Nanobody mutations against a nuclear transport factor 2 family protein

Target, a bacterial nuclear transport factor 2 family protein: MILLFLAIGSSDNSDSKKTTKDPRTQRIESQFSQWDGSHRNLVKLIKESMNDAKSFEHVETSYWDMGEYLIVKTTFRGKNAFGGVVKNWVKAKVDLDGNILEVLEQGP

Starting nanobody, numbered sequentially rather than by an antibody scheme: EVQLVESGGGVVQPGGSLRLSCAASGFTFRLFAMYWYRQAAGIERELIASISGSGRTNYVDSVKGRFTISRDNSENTMYLQMNSLRAEDTGLYYCATKVGLGGDGNTVWGQGTLVTVSS

A model of the two together, with the target as the first chain:
């Protein structure tokens, strides 16, 4: 399928229509993987603290925009200290550039 | 490897003061809440004070007004200033944190420092 065919579909200057996200939205979205929605820096922090980082499996990430920061919750699976595979979550305060400011909670 | 090492315990008379330290390594200290627990002989460990990564503090009633928890994130160290010590404050004092973000038993403990309050 050719890009020109898509441009013909709109009949206007669709070639000039790239991403129009505002800078703040782009700044926030760049923190997350386009493949699975994981938060890059939070996953890095989780892996640094795991007994077996290679066992990490992303399950789900949600975030809440609080204005000057985000709250990000990542649910994942991994091996615990006893070798069992368990599902856990971590919630963190994250600035608009993706830096982890504080670990707020973890569970189940 | 996450490690916590307490120091500053000792023998003191009632009404005296001690300052405990908890040196932390192996994790990004400023991000995590830190805790002081104490354990008297024959009793379960009890939480006595907590301080969040951002510095918010909480205390159990039995130590409020007498103990002050603090942290120095540049030195990776947490402190417990203990004033107006009483005989019932005698016990092993442990620092703790929850930094194992992927499993059971994610609380890390120090070895403990002994505080004895006796005349």
């Amino acid at each position: 399928m050719i890009l020109l065919f898509l441009a013909i579909g709109s009949s206007d200057n669709s070639d000039s229509k790239k991403t129009t996200k505002d800078p703040r939205t782009q700044r926030i979205e760049s923190q997350f993987s386009q493949w699975d929605g994981s938060h890059r820096n939070l996953v890095k922090l989780i892996k640094e603290s795991m007994n077996d980082a290679k066992s990490f499996e992303h399950v789900e990430t949600s975030y809440w925009d609080m204005g000057e920061y985000l709250i990000v919750k990542t649910t994942f699976r991994g091996k615990n200290a006893f070798g069992g595979v368990v599902k856990n979550w971590v919630k963190a305060k994250v600035d608009l550039d993706g830096n982890i400011l504080e670990v707020l909670e973890q569970g189940p | 490897e996450v490690q916590l090492v307490e120091s500053g315990g000792g023998v003191v008379q009632p009404g005296g003061s001690l300052r405990l330290s908890c040196a932390a390594s192996g994790f990004t200290f400023r991000l995590f809440a830190m805790y002081w627990y104490r354990q008297a002989a024959g009793i379960e460990r009890e939480l006595i004070a907590s301080i969040s990564g951002s510095g918010r503090t909480n205390y159990v009633d039995s130590v409020k007004g007498r103990f002050t928890i603090s942290r120095d994130n540049s030195e990776n160290t947490m402190y417990l200033q203990m004033n107006s010590l009483r005989a019932e404050d005698t016990g092993l004092y442990y620092c703790a944190t929850k930094v194992g973000l992927g499993g059971d038993g994610n609380t890390v403990w120090g070895q403990g420092t002994l505080v004895t309050v006796s005349s």

All structures and binding effects described here were computed, and none was measured.

Mutant 1. G53K in CDR2 and G103N in CDR3 together ranked worse than the starting design, which remained the baseline. Gly53 had only grazed target Glu102, and Gly103 target Asn88. Lysine might have been expected to pair with the glutamate, but the mutant could not be placed reliably on the target, so there were no new contacts to explain the loss.

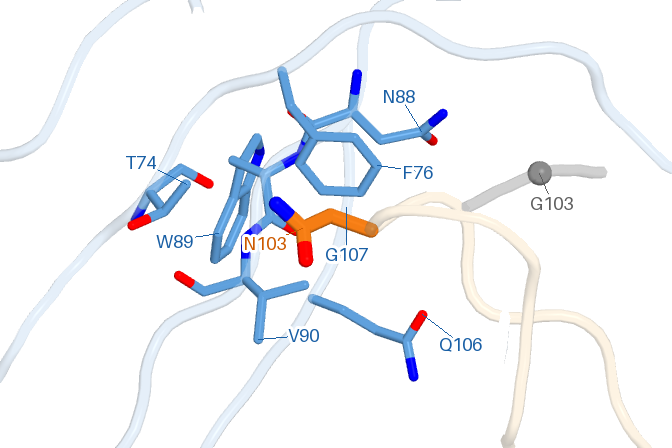
G103N overlaid on the earlier pose near target Phe76, Asn88 and Trp89, with the old side chain gray, the new one orange and target residues blue. Each close-up shows one of several predicted models, with close polar atoms joined by dashes; a bond that most other predictions lack is treated as absent in the text.

Mutant 2. G53R with G103F gave a poorer predicted binder and was set aside. Large side chains replaced the same two glycines, and the binding mode was again uncertain. Position 53 may have had too little room for a long basic residue, although the phenylalanine could also have contributed.

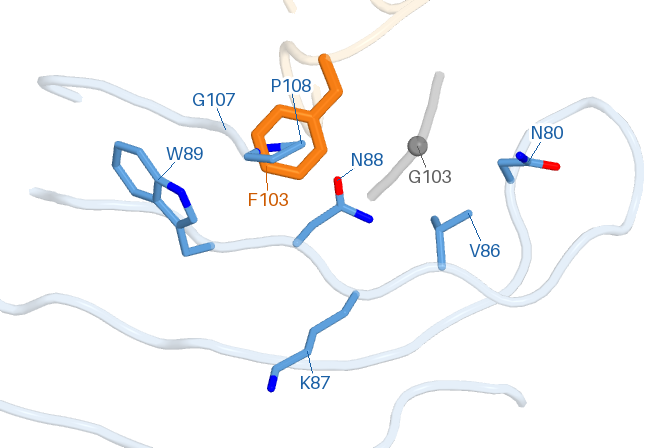
G103F overlaid on the earlier pose, with target Asn80, Val86, Asn88 and Pro108.

Mutant 3. S54G in CDR2 and G103L in CDR3 raised predicted affinity, and this mutant became the baseline. Position 54 lost its side-chain hydrogen bond to target Glu102 but kept the backbone one. Where glycine had offered almost nothing, Leu103 lay against target Met50, Phe76, Gly78 and Asn88. Neighbouring binder Asp104 gained contact with target Asn80 and Ala81, including a hydrogen bond to the Ala81 backbone. Leucine covering a partly hydrophobic patch was a plausible source of the gain, but the two mutations were not separated.

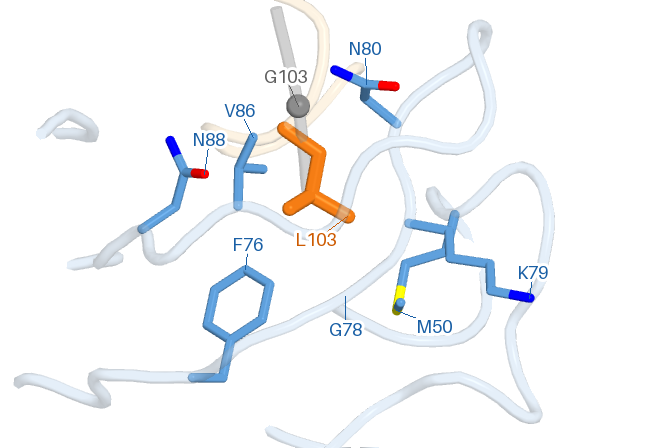
G103L with target Met50, Phe76, Gly78 and Asn88.

Mutant 4. L31F in CDR1 and L103D in CDR3 scored far below the baseline and were dropped. Binder Leu31 had nestled among target Leu45, Ile100, Leu101 and Glu102, with a main-chain hydrogen bond to the backbone of target Val103. No dependable pose emerged for the mutant. Phenylalanine may have crowded that site, and aspartate would have brought a charge to the patch around target Met50 and Phe76.

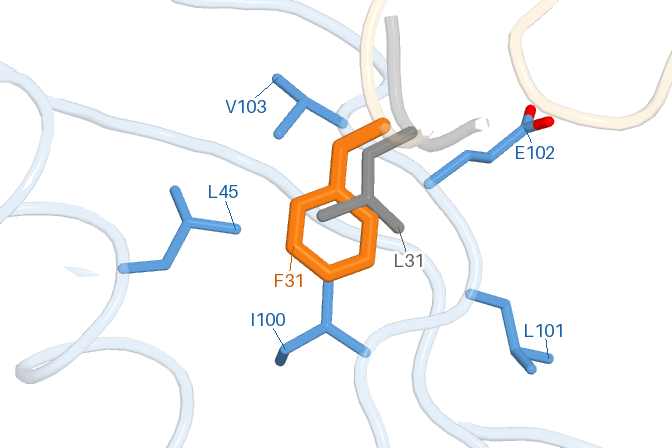
L31F with target Leu45, Ile100, Leu101, Glu102 and Val103.

Mutant 5. G100Y and G102N, both in CDR3, were predicted to strengthen binding and were carried forward. Tyr100 kept the glycine's faint contact with target Ser49 and Gln106 and also brushed Asn51. Binder position 102 exchanged backbone hydrogen bonds to target Asn88 and Gln106 for a hydrogen bond to target Asn51. Nearby, binder Leu101 now bonded backbone to backbone with target Ser49, and binder Leu103 gained a backbone bond to target Asn88. Replacing two flexible glycines may have helped by reshaping the loop.

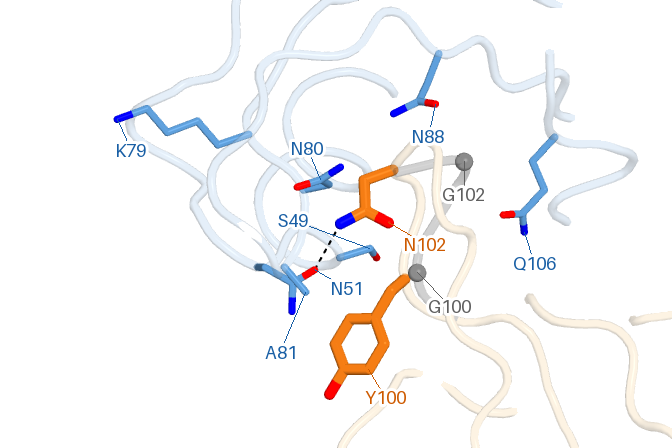
G100Y and G102N with target Ser49, Asn51, Asn88 and Gln106.

Mutant 6. R30Y in CDR1 with D104W in CDR3 ranked far worse, leaving mutant 5 as the baseline. Arg30 had only skimmed target Ile100 and Leu101, whereas Asp104 had hydrogen-bonded to the backbone of target Ala81. The mutant's placement was unresolved. Tryptophan cannot accept a hydrogen bond as a carboxylate does, which offered one possible reason for the drop.

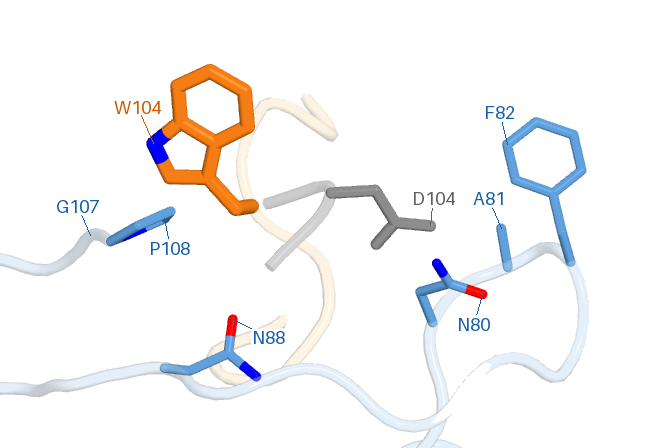
D104W with target Asn80, Ala81 and Phe82.

Mutant 7. A33P in CDR1 left predicted affinity about the same and was not adopted. Ala33 had made no consistent contact, and proline only just reached target Val103. This peripheral position seemed to tolerate a more rigid backbone without benefiting from it.

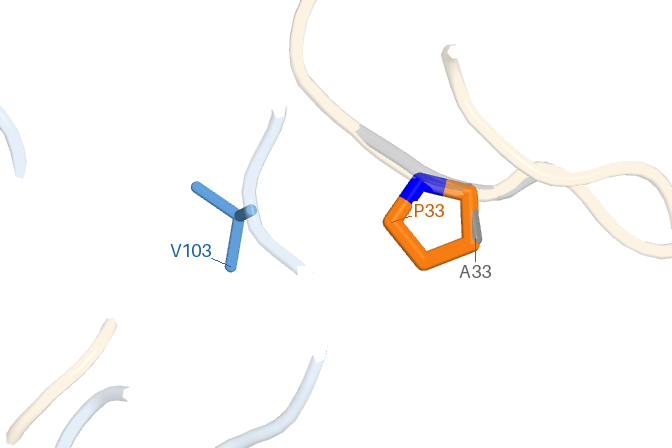
A33P with target Val103.

Mutant 8. R30F in CDR1 and V99Y in CDR3 made a much poorer predicted binder, and neither was kept. Both original residues had been marginal, Arg30 beside target Ile100 and Leu101, and Val99 beside target Ser49. Those slight contacts did not explain so large a loss, and the aromatic replacements yielded no trustworthy complex to inspect.

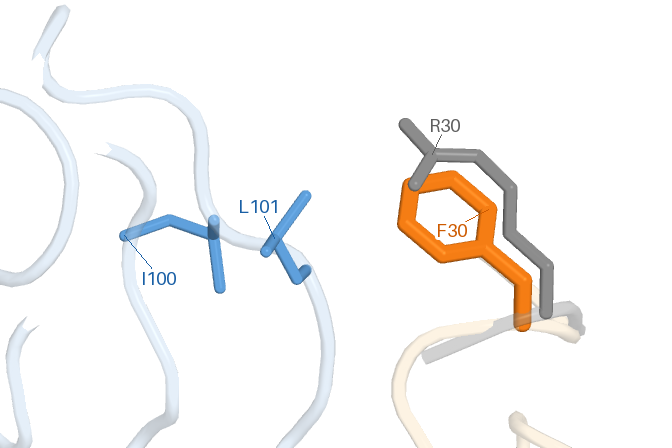
R30F overlaid on the earlier pose, with target Ile100 and Leu101.

Mutant 9. L103G, a return to the starting residue, ranked about level with the baseline, so leucine stayed. In this baseline Leu103 rested on target Val86 and Pro108 and made a backbone hydrogen bond to Asn88, while glycine retained only a light touch on Asn88. The leucine had moved away from the patch it covered in mutant 3, which may be why it counted for little here.

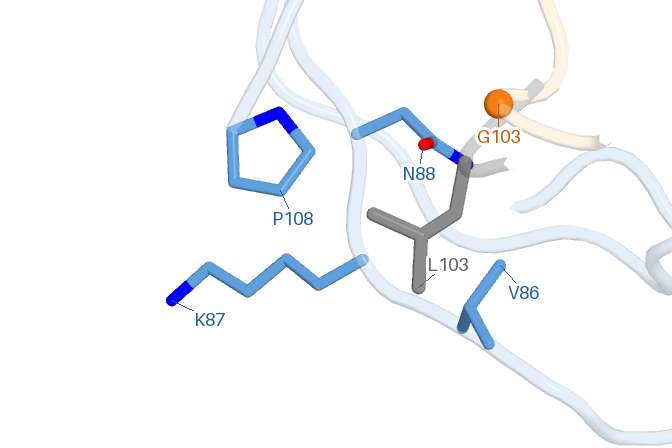
L103G with target Val86, Lys87, Asn88 and Pro108.

Mutant 10. With G53H in CDR2 and V99N in CDR3, predicted affinity was far lower, and the baseline stood. Gly53 had lain at the edge of target Glu102, and Val99 at the edge of target Ser49. The mutant had no well-defined binding mode. As in mutants 1 and 2, a side chain at position 53 accompanied a loss, though this pair alone could not show which mutation was responsible.

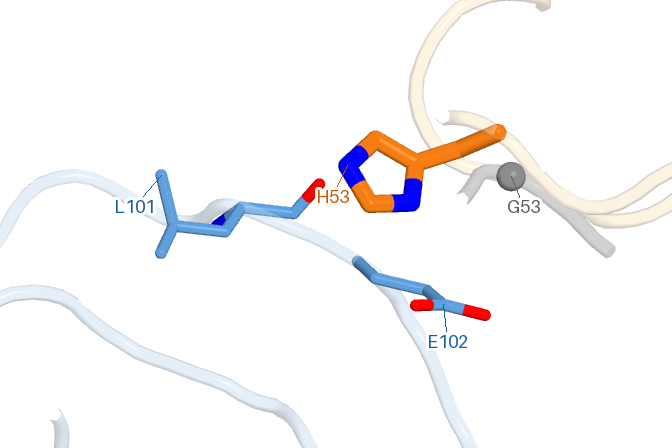
G53H with target Leu101 and Glu102.

Mutant 11. L31M in CDR1 and L101F in CDR3 were predicted to weaken binding greatly and were discarded. Met31 kept the backbone bond to target Val103 and still lay against Leu45 and Ile100, but lost target Leu101 and Glu102. Binder Leu101 had sat on target Ile46, Ser49 and Val90, and phenylalanine additionally reached target Leu45, Val103 and Gln106. However, its backbone bond to Ser49 disappeared, as did the one from binder Leu103 to target Asn88. The ring may have won its wider contact by displacing the loop, although methionine could have shared the blame.

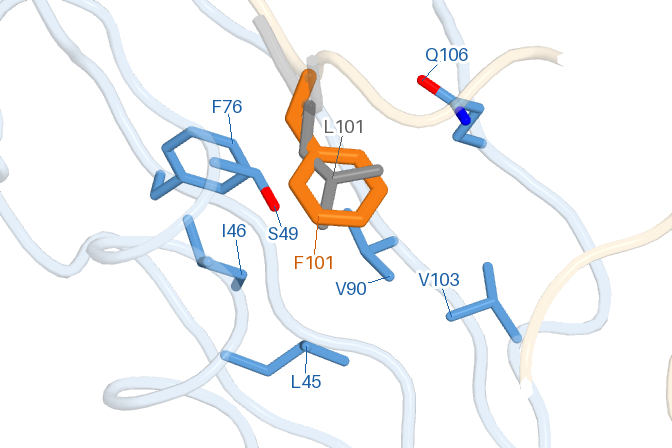
Binder L101F with target Leu45, Ile46, Ser49, Val90, Val103 and Gln106.

Mutant 12. G53Y in CDR2 plus D104F in CDR3 ranked far worse and went no further. The mutant could not be docked with any certainty. Tyrosine added bulk where glycine had just met target Glu102, and phenylalanine removed the carboxylate that had bonded to the backbone of target Ala81. Either change might have been enough to disturb the fit.

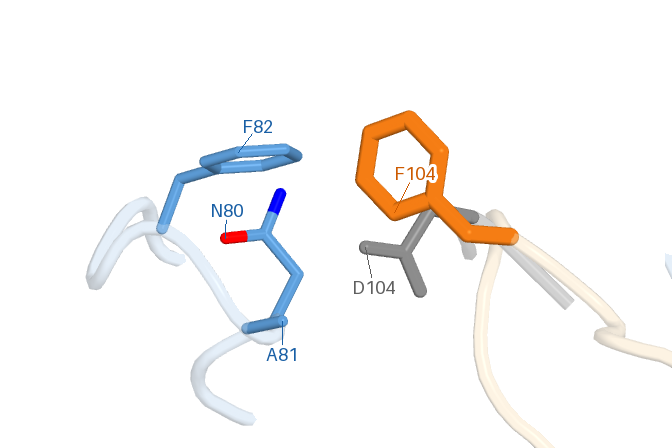
D104F with target Asn80, Ala81 and Phe82.

Mutant 13. V99N alone gave a better predicted binder and became the baseline. The residue itself merely traded a glancing contact with target Ser49 for one with Gln106. Around it, binder Phe32 gained packing against target Gln106, and binder Tyr100 formed backbone hydrogen bonds to target Asn88 and Gln106. The backbone bonds from binder Leu101 to target Ser49 and from binder Leu103 to target Asn88 were lost. Asparagine allows backbone shapes that branched valine disfavors, so it probably let CDR3 settle differently. The result also pointed to G53H as the damaging mutation in mutant 10.

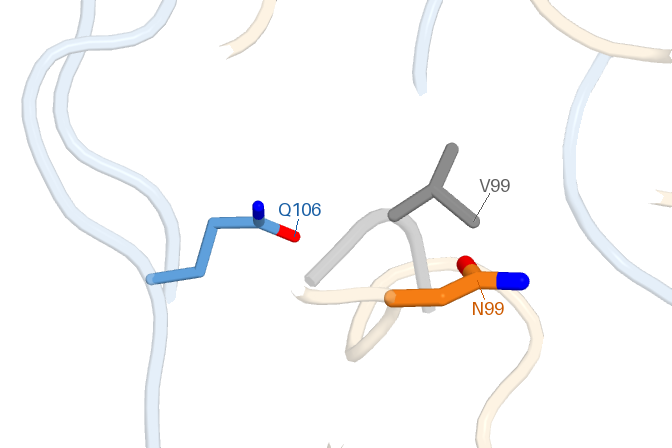
V99N with target Gln106, the earlier binder overlaid on the new pose.

Mutant 14. F32W in CDR1 scored far below the new baseline and was rejected. Phe32 had leaned on target Val103 and Gln106, whereas tryptophan lay against target Leu45 and Val103. Binder Tyr100 lost its backbone bonds to target Asn88 and Gln106, and binder Leu31 lost its packing against target Glu102. Binder Leu101 regained its bond to target Ser49. The larger ring appeared to undo much of the arrangement that came with Asn99.

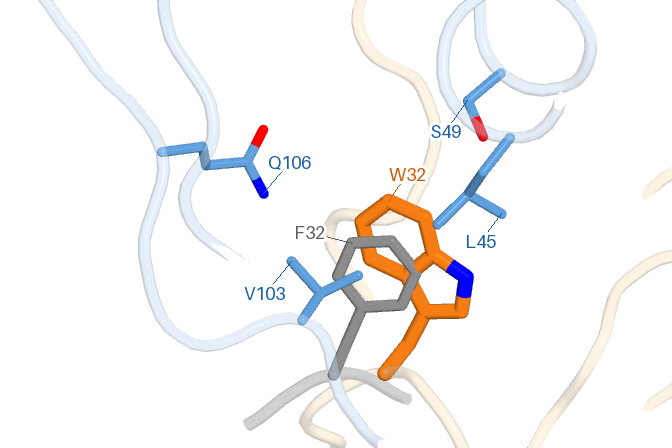
F32W with target Leu45, Ser49, Val103 and Gln106.

Mutant 15. Combining F32W with L103G lowered predicted affinity sharply, and mutant 13 remained the baseline. Trp32 contacted target Leu45, Ser49 and Val103 but left Gln106. Binder Leu103 had covered target Phe76, Gly78, Asn80, Val86 and Asn88, and glycine held none of these. The bond from binder Leu101 to target Ser49 returned, while binder Tyr100 lost its backbone bonds and its packing on target Gln106. Since tryptophan alone had caused a large loss, the cost of removing leucine was unclear.

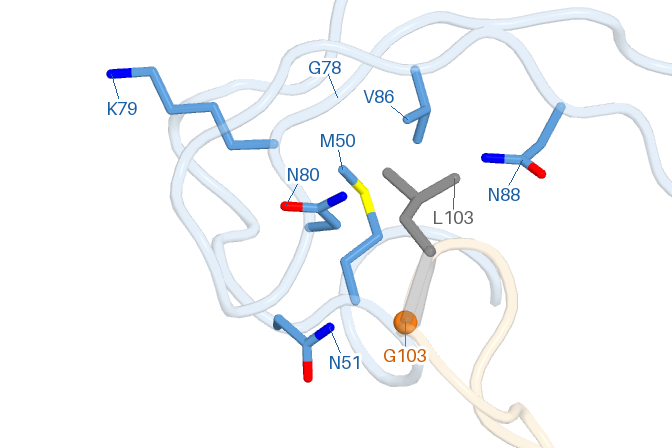
L103G with target Gly78, Asn80, Val86 and Asn88.

Mutant 16. The adjacent CDR1 mutations F32W and A33P ranked far worse and were not retained. Trp32 kept target Val103 but lost Gln106, and Pro33 grazed Val103 where alanine had made no lasting contact. Once more, binder Leu31 came away from target Glu102, and binder Tyr100 lost its bonds to target Asn88 and Gln106. Proline had been neutral on the earlier baseline, so tryptophan was the likelier cause.

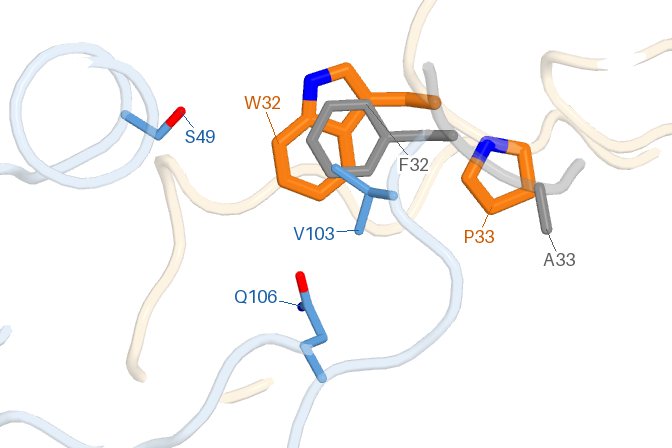
F32W and A33P with target Ser49, Val103 and Gln106.

Mutant 17. D104G in CDR3 produced a far poorer predicted binder, and the baseline was unchanged. Asp104 had hydrogen-bonded to target Asn51 and to the backbone of Ala81, and with glycine the nanobody found no convincing pose. The carboxylate probably anchored this end of the loop, though added flexibility may also have mattered. Its removal could likewise have accounted for mutants 6 and 12.

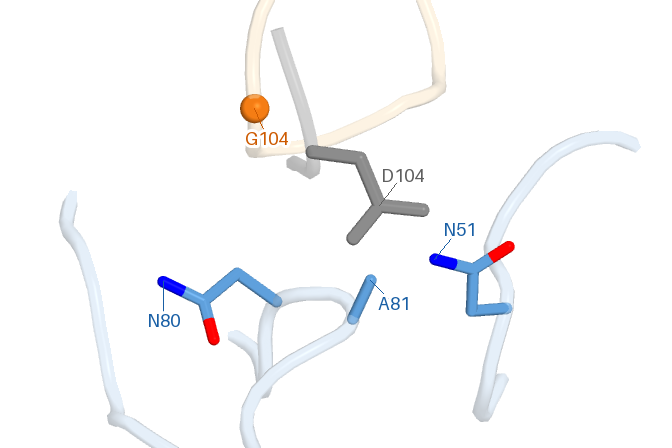
D104G with target Asn51, Asn80 and Ala81.

The best design overall was mutant 13, carrying S54G, V99N, G100Y, G102N and G103L. It ranked far better than the starting nanobody, and its interface was predicted with confidence.

Final sequence: EVQLVESGGGVVQPGGSLRLSCAASGFTFRLFAMYWYRQAAGIERELIASISGGGRTNYVDSVKGRFTISRDNSENTMYLQMNSLRAEDTGLYYCATKNYLNLDGNTVWGQGTLVTVSS

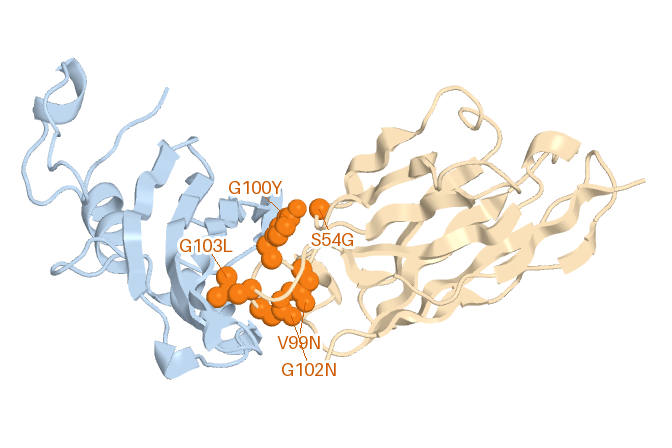
The whole final complex, with the target pale blue, the binder pale orange and the side chains that differ from the start as orange spheres.

The predictions favored hydrophobic side chains of closely matched size. Binder Leu31 lay against target Leu45, Ile100, Leu101 and Glu102 while pairing with the backbone of Val103, and binder Phe32 bridged target Val103 and Gln106. In CDR3, Leu101 spanned the target's helical Leu45, Ile46 and Ser49 and its strand residues Phe76 and Val90. Binder Leu103 covered the surface around target Phe76 and Asn88, although it had been dispensable on one earlier baseline.

Around this core, the predictions favored polar anchors and a close backbone approach. In CDR2, Gly53 and Gly54 made backbone hydrogen bonds to target Glu102, and binder Arg56 formed a salt bridge with it. In CDR3, Asn99 seemed to set the loop's shape. Backbone bonds joined binder Lys98 to target Gln106, binder Tyr100 to target Asn88 and Gln106, and binder Asn102 to target Asn51. Tyr100 also rested along target Gln106, Gly107 and Pro108, while binder Asp104 held target Asn51 and Ala81.

The changes most clearly disfavored, each shown by a single mutation, were tryptophan at binder position 32 and loss of the Asp104 side chain. Large residues at binder position 53, aromatics at 30, 99 or 101, replacements for Leu31 and aspartate at 103 also accompanied lower predicted affinity, but only in double mutants, so those cautions were less certain.